A nanobody against a plasmid maintenance system killer protein

The nanobody covers a surface near the N-terminus of a plasmid maintenance system killer protein from Eubacteriales, where an exposed strand edge leads through a short loop into a lysine-bearing helix. Everything said here about binding comes from computed structures and outcomes, not from measurement.

Target: MTIIYDSTHMKKLCKDKKYALKAMDLIVYKKLSAIINFIENADSLLDIKNYPSFHFHDLDDEYKDQWAIYVGRTGYRIHIIPQDSNNKLIKKGDVTPYIKNIKIILIKEVSNHYDKQC

Starting nanobody: QVQLQESGGGLVQAGGSLKLSCTASGLTSSIKSMGWFRQIARKKREFVASILSPGNLTNYLDSVKGRFIISRDDAKNTLYLQMNSLKPEDTAVYYCAADTFAIASYGLDGADYWGQGTQVTVSS

The two are predicted to dock like this:
């Protein structure tokens, strides 16, 4: 799949170990990095949905139209926005009919579920 | 390594056109996003336009949409900004930015590689 990062901060959190360790523990970074690698090698969003430990689900309130991927049992999660082939955001709703065709995601946020955004 | 060099700036009357160039050198095959930013002295750099490697996806600042065209020549490792219908408010130093990852639009403000800038001055 293709990953678009919402900022260079988000890119560095996901791809630059030294930068990421200022905001998270090594264990959290290793799990995050493995998830990023999984996504890069995935065929579509269906692969993410079918991976049980990810607990892939939609968000509401201030995070409407975002989906979450759990970072192991760390309390961290990755917020993503799926995009269609025209680089348009896919709004909240049932994505199941076309989930196999979703090949692009935007990484919006990496946050501690119980605390604050990194 | 990647080095970026802008050119094509200058003085032009309102309603005129300029074409900016940004030539990339070094490990240019690794570049996945490029963009143009502009800066008026003592102000924050402002996003102007970006282009992503997968799909050649473009994005523009609303105030330049329809007037500016970003494009890329891979054979020459050169990014372009065609600026039409120029206004005095477009006067700024224009910077080329590049990153080895796909970065959304305005998020490219923290890109790894930057040019030295080229001055564009639009007279009334």
């Amino acid at each position: 799949m293709t990953i678009i990062y919402d900022s260079t901060h988000m890119k560095k959190l996901c791809k630059d170990k030294k930068y990421a360790l200022k905001a998270m523990d090594l264990i959290v970074y290793k799990k995050l990095s493995a998830i990023i690698n999984f996504i890069e090698n995935a065929d579509s969003l269906l692969d993410i949905k079918n991976y049980p430990s990810f607990h892939f689900h939609d968000l509401d309130d201030e995070y409407k139209d975002q989906w979450a991927i759990y970072v192991g049992r760390t309390g961290y999660r990755i917020h993503i926005i799926p995009q269609d082939s025209n680089n348009k955001l896919i709004k909240k709703g049932d994505v199941t009919p076309y989930i196999k065709n979703i090949k692009i995601i935007l990484i919006k946020e990496v946050s501690n579920h119980y605390d604050k955004q990194c | 390594q990647v080095q970026l060099q802008e050119s094509g700036g200058g003085l032009v009357q309102a309603g005129g056109s300029l074409k900016l160039s940004c030539t990339a050198s070094g490990l240019t095959s690794s570049i996945k996003s490029m963009g143009w930013f502009r800066q008026i002295a003592r102000k924050k750099r402002e996003f102007v336009a970006s282009i992503l490697s997968p799909g050649n996806l473009t994005n523009y600042l609303d105030s330049v949409k329809g007037r500016f065209i970003i494009s890329r020549d891979d054979a020459k490792n050169t990014l372009y900004l065609q600026m039409n219908s120029l206004k005095p408010e477009d006067t700024a130093v224009y910077y080329c930015a590049a990153d080895t990852f796909a970065i959304a639009s305005y998020g490219l403000d923290g890109a790894d590689y930057w040019g030295q800038g080229t001055q564009v001055t639009v007279s009334s």

Numbering is sequential along each chain, without an antibody scheme. The target's strand includes I4 and Y5, its loop D6 and S7, and its helix T8, K11 and K15. The binder's CDR3 makes most of the contacts, while CDR2 reaches target I4 and N87. All mutations are in the binder, and each trial is compared with the incumbent, the best design so far.

Trial 1 makes F101L and I103F. F101 packs against target Y5, K11 and K15, and I103 against target S7, T8 and K11. The variant is expected to be a much weaker binder. No reliable complex emerges, perhaps because shrinking one side chain and enlarging the other spoils their fit around target K11.

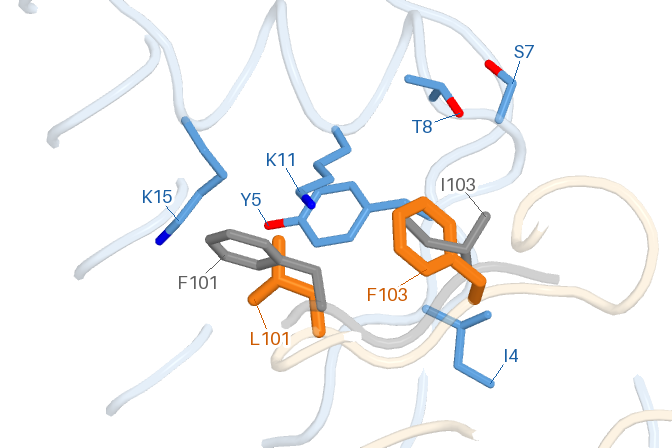
F101L and I103F near target Y5, T8, K11 and K15, with old side chains gray, new ones orange and target residues blue. The close-ups each come from a single predicted structure, whose polar contacts are dashed; the discussion ignores those that don't recur across predictions.

Trial 2 pairs A102L with A111S. A102 lies against target I4 and hydrogen-bonds to target Y5, backbone to backbone, while A111 grazes target T8. The pair is predicted to be harmless, but is not kept. The contacts persist, suggesting that leucine fits without adding much.

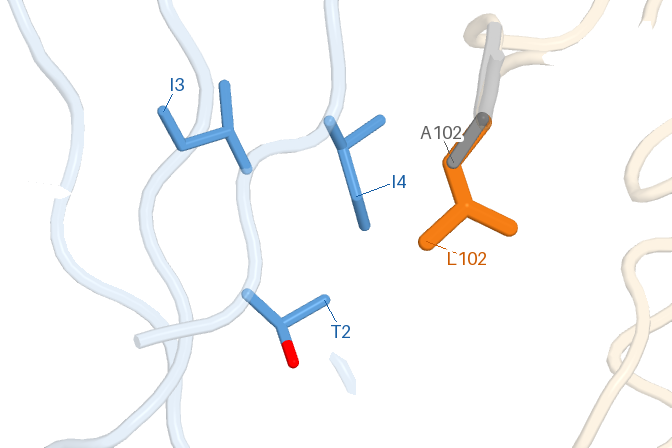
A102L beside target T2, I3 and I4.

In trial 3, A104Y and G110K alter residues whose backbones bond to target Y5 and T8, respectively. The calculation strongly disfavors them. The binding mode becomes uncertain, and either large side chain could be prying these close-set backbones apart.

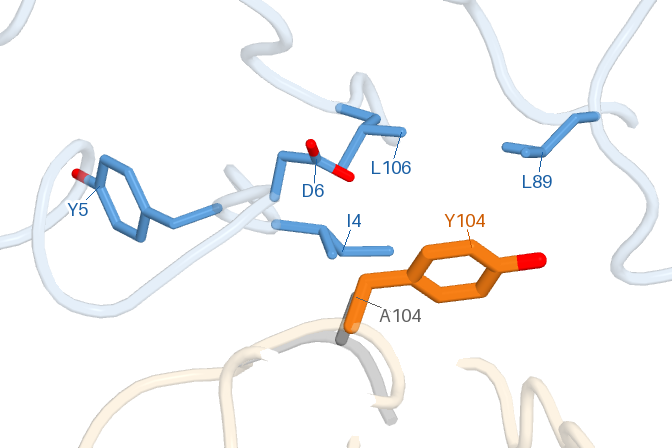
A104Y near target I4, Y5, D6 and L106.

Trial 4 combines F101Y, I103Q and G110R, at the two residues packed around target K11 and the glycine bonded to target T8. This is predicted to be very harmful, and the model cannot place the binder. Glutamine may pack poorly, and arginine brings bulk and positive charge toward a lysine-bearing helix.

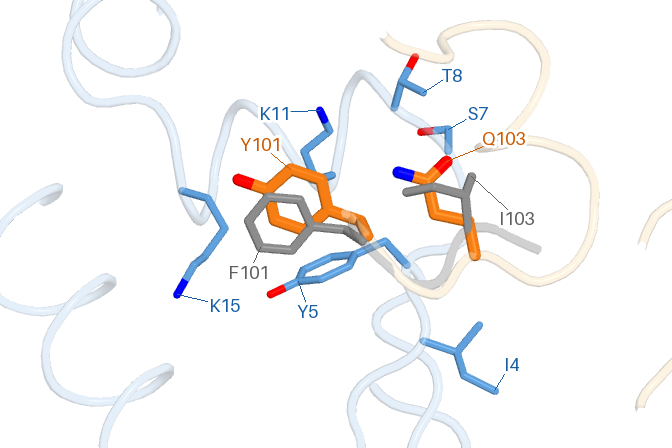
F101Y and I103Q, overlaid on the earlier pose, near target Y5, T8 and K11.

Trial 5 introduces L52F, where leucine meets target I4, and A104S, at a backbone partner of target Y5. A weaker binder is expected. Yet F52 still meets I4, and S104 keeps its bond while adding packing and hydrogen bonds with target D6. The contacts do not explain the loss.

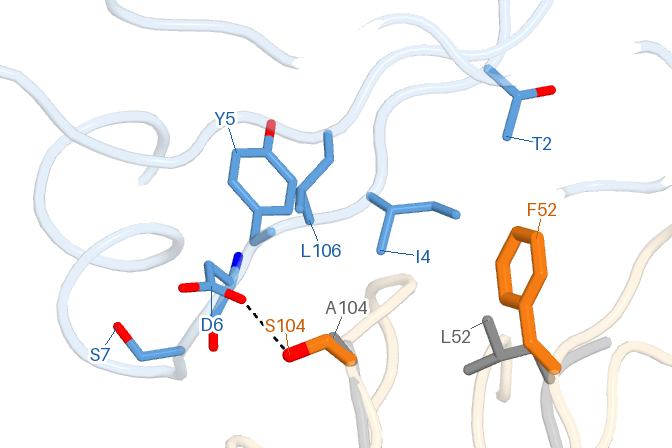
L52F and A104S near target I4, Y5 and D6.

Trial 6 tests A102F, on the target's strand at I4 and Y5, with I103G, against its S7, T8 and K11. The pair is heavily disfavored by the calculation, leaving no dependable pose. Glycine removes a packing side chain and may loosen the loop, though phenylalanine could also contribute.

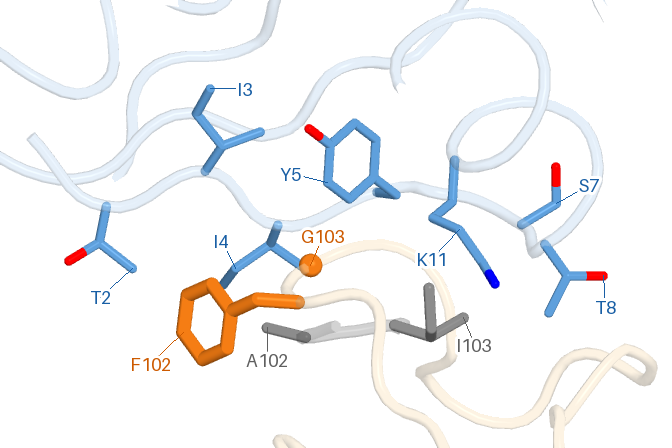
A102F and I103G, overlaid on the earlier pose, near target I4, Y5, T8 and K11.

Trial 7 makes F101E and D109R. F101 rests on target Y5, K11 and K15, whereas D109 has no lasting contact. The variant is expected to be a stronger binder and becomes the incumbent. E101 retains the packing and adds a salt bridge to K15, while R109 makes no stable contact. The bridge is the likelier cause, although neither mutation is tested alone.

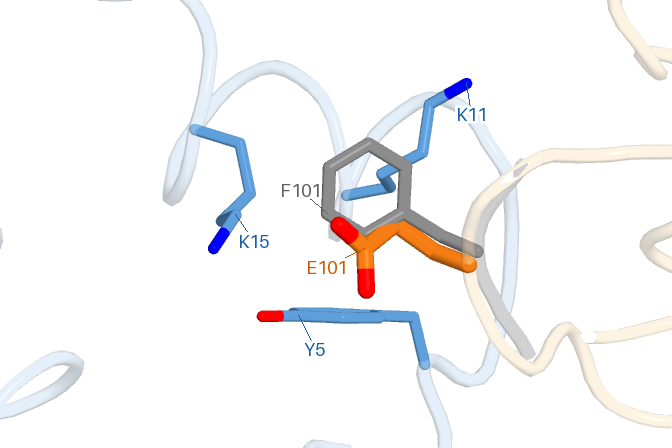
F101E among target Y5, K11 and K15.

Trial 8 joins A102L, beside target I4 and Y5, with Y106S. Y106 initially bonded to target D6 but has no persistent contact in the incumbent. Predicted binding is about unchanged, so the incumbent stays. L102 preserves alanine's contacts and S106 gains none, suggesting the tyrosine is dispensable here.

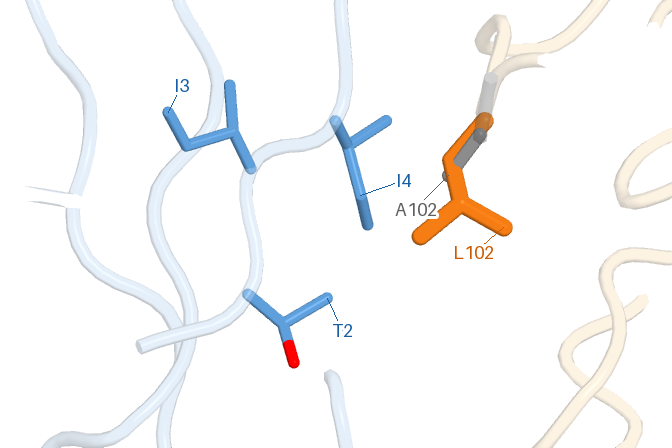
A102L next to target T2, I3 and I4.

Trial 9 brings P54E, A102K and D112T. P54 brushes target T2, A102 lies along target I4 and Y5, and D112 forms a salt bridge with target K11. Together they are predicted to be severely harmful. No convincing complex forms, possibly because threonine cannot replace the charge facing K11, or lysine sits badly against I4.

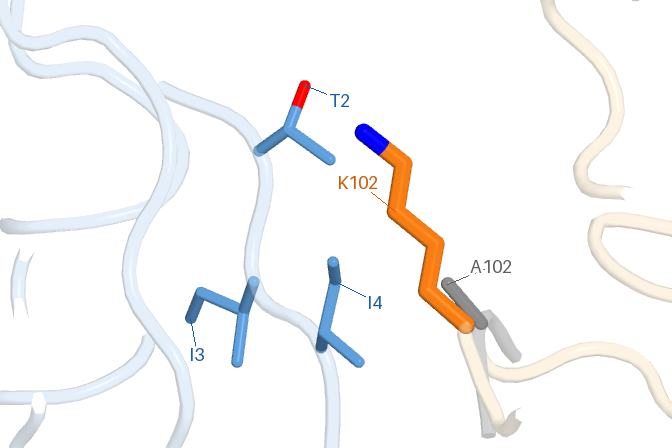
A102K, overlaid on the earlier pose, beside target T2, I3 and I4.

Trial 10 applies P54Y, A102G and G110N, at residues touching target T2, the I4–Y5 stretch and T8, respectively. The calculation disfavors this set by a wide margin and finds no settled pose. Glycine may destabilize the strand pairing, while asparagine may disturb the backbone beside T8.

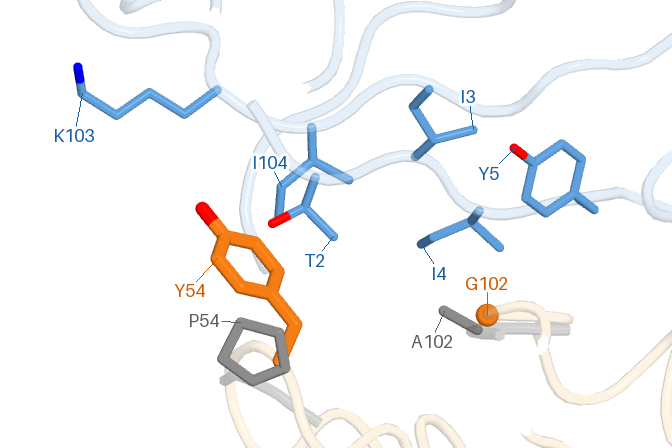
P54Y and A102G, overlaid on the earlier pose, near target T2, I4 and I104.

In trial 11, I103G replaces a side chain now nestled among target Y5, S7, T8 and K11, and D112N replaces a salt-bridge partner of K11. The expected result is a far weaker binder, with no trustworthy pose. Losing packing and charge around the same lysine is a plausible cause.

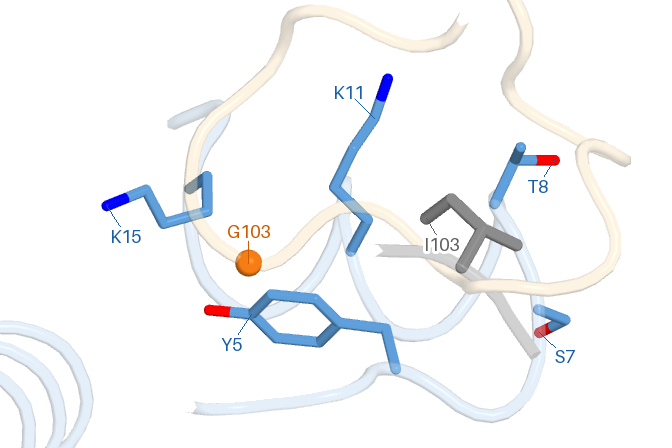
I103G, overlaid on the earlier pose, near target Y5, S7, T8 and K11.

Trial 12 makes L57A and G110L. L57 lightly touches target I4, S85 and I104, and G110 bonds to target T8. The pair is predicted to be highly harmful, and the binder's placement is unresolved. Since L57 contributes little contact, suspicion falls more on losing the glycine.

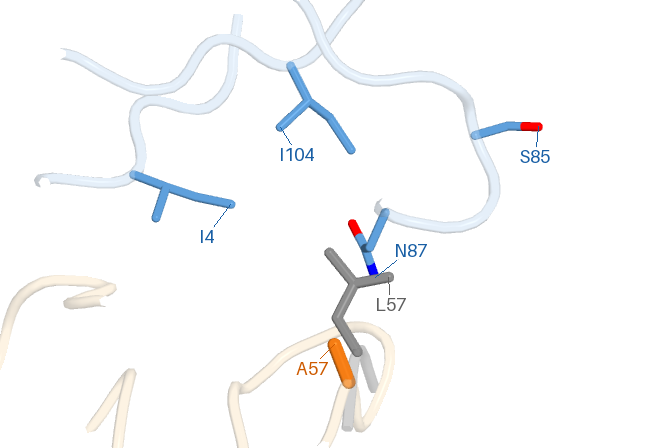
L57A near target I4, S85, N87 and I104.

Trial 13 combines L52F, against target I4, with E101F and D112N, whose original residues bridge to target K15 and K11. The calculation strongly disfavors the combination and yields no credible complex. Removing these negative charges probably weakens attraction to the helix, and L52F may add to the cost.

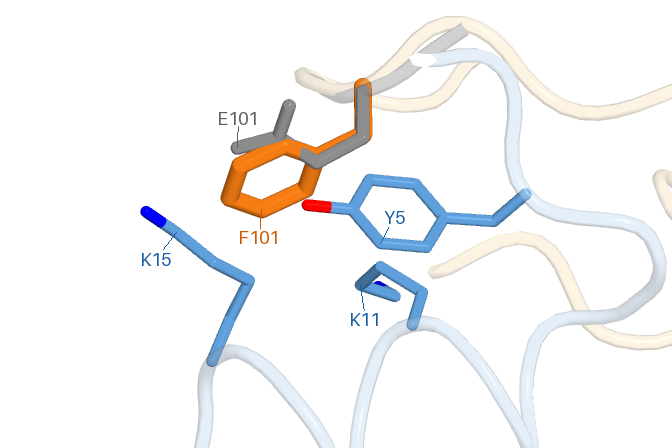
E101F among target Y5, K11 and K15.

Trial 14 introduces S29F in CDR1 and S53R and G55P in CDR2, all at positions without steady target contact. The set is predicted to be helpful and is carried forward. Only P55 gains contacts, settling against target T2, I4 and I104. Its ring may cover this largely nonpolar patch and stiffen CDR2, though its contribution is not isolated.

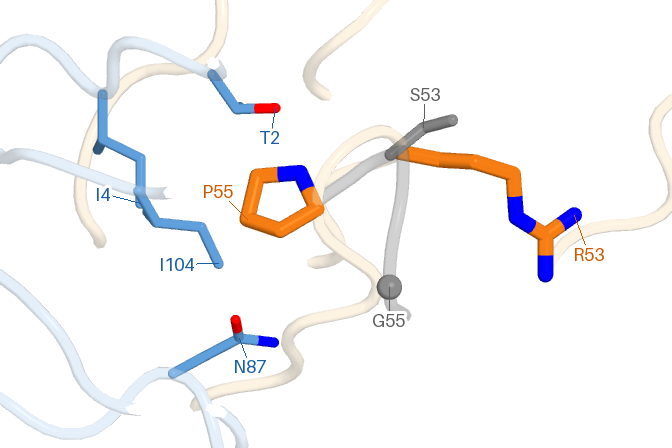
S53R and G55P near target T2, I4, N87 and I104.

Trial 15 pairs F29S, reverting a residue with no stable contact, with A102N, beside target I4 and Y5. The calculation favors this variant, making it the incumbent. N102 keeps alanine's contacts, while binder A104 gains packing on target D6 and binder P55 loses it on I4. A small shift in seating may be responsible, but the contacts give no clear explanation.

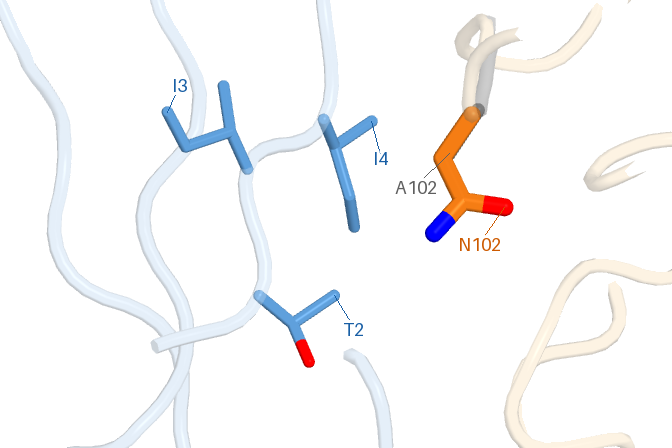
A102N beside target T2, I3 and I4.

Trial 16 tests P54N, L57E and G107T. P54 grazes target T2, L57 now packs on target N87 and I104, and G107 skims target D6, S7 and T8. A much weaker binder is expected. N54 still grazes T2, but E57 loses I104 and T107 loses steady contact. Binder P55 gains packing on target I4 and N87, and binder N102 bonds to the backbone of target I3. These gains apparently cannot offset poorer nonpolar packing and a disturbed CDR3.

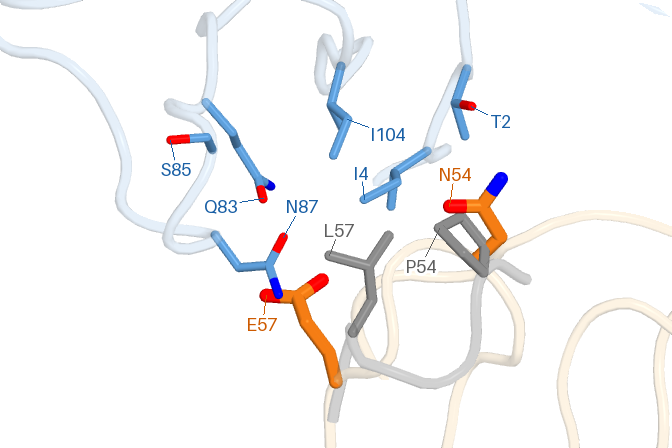
P54N and L57E near target T2, N87 and I104.

Trial 17 makes D99I, at another salt-bridge partner of target K11, and G110Q, at the backbone bond to target T8. The predicted harm is large, with no well-defined complex. Isoleucine cannot pair with lysine's charge, and glutamine may not fit where glycine does.

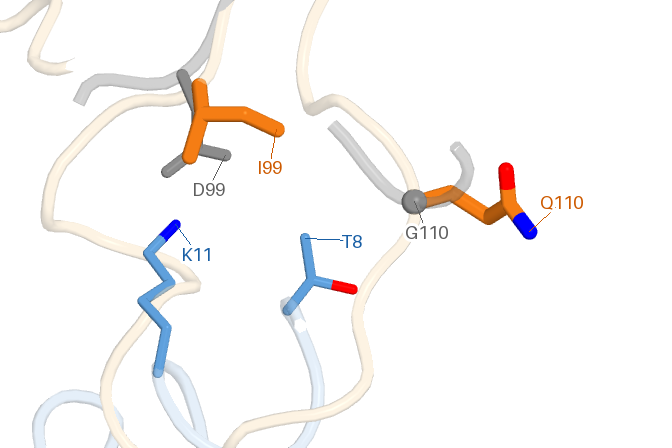
D99I and G110Q, overlaid on the earlier pose, near target T8 and K11.

Trial 18 combines I103S, G107A and D112E. I103 packs among target Y5, S7, T8 and K11, G107 skims the target's loop, and D112 bridges to K11. The variant is strongly disfavored by the calculation. A107 packs on target S7, but S103 only brushes I4, Y5 and K11, and E112 loses the bridge. Keeping a charge seems insufficient when side-chain length and nearby packing change.

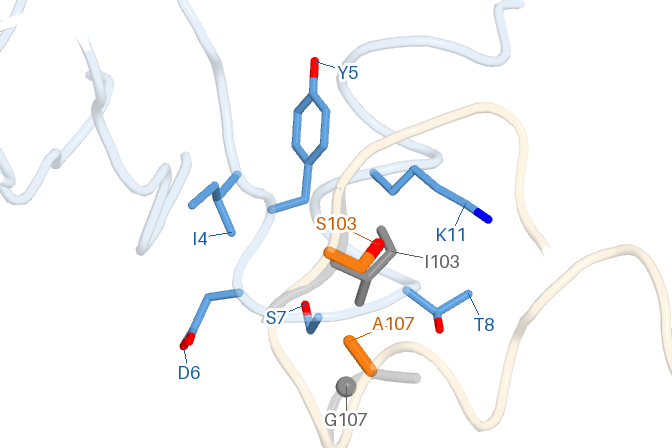
I103S and G107A near target Y5, S7, T8 and K11.

The best design comes from trial 15 and carries S53R, G55P, F101E, A102N and D109R. It has a confidently modelled interface and is expected to be a much stronger binder than the start.

Final nanobody: QVQLQESGGGLVQAGGSLKLSCTASGLTSSIKSMGWFRQIARKKREFVASILRPPNLTNYLDSVKGRFIISRDDAKNTLYLQMNSLKPEDTAVYYCAADTENIASYGLRGADYWGQGTQVTVSS

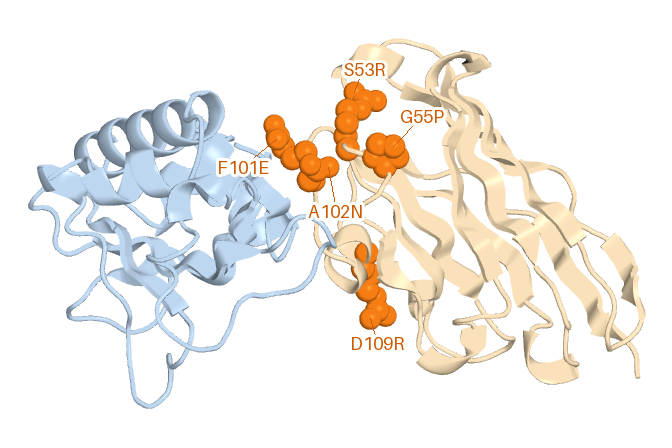
The final complex, with the target pale blue, the binder pale orange and side chains differing from the start as orange spheres.

Against this target, the predictions favor acidic residues facing the helix: binder D99 and D112 for target K11, and binder E101 for target K15, despite the like charge of nearby target E40. They favor isoleucine at binder 103, packed among target Y5, S7, T8 and K11. The backbones of binder 102 and 104 pair with target Y5. Position 102 accommodates alanine, leucine or asparagine, the last appearing in the best design, while 104 is best left as alanine. In CDR2, they favor leucines at 52 and 57 against target I4, N87 and I104, with proline at 55 a plausible addition.

The predictions argue against removing those acids, reshaping binder 103, or replacing binder G107 or G110 near target T8. Every variant lacking G110 loses a reliable pose. Because the mutations always come in groups, these preferences rest on patterns across trials rather than on tests of single residues.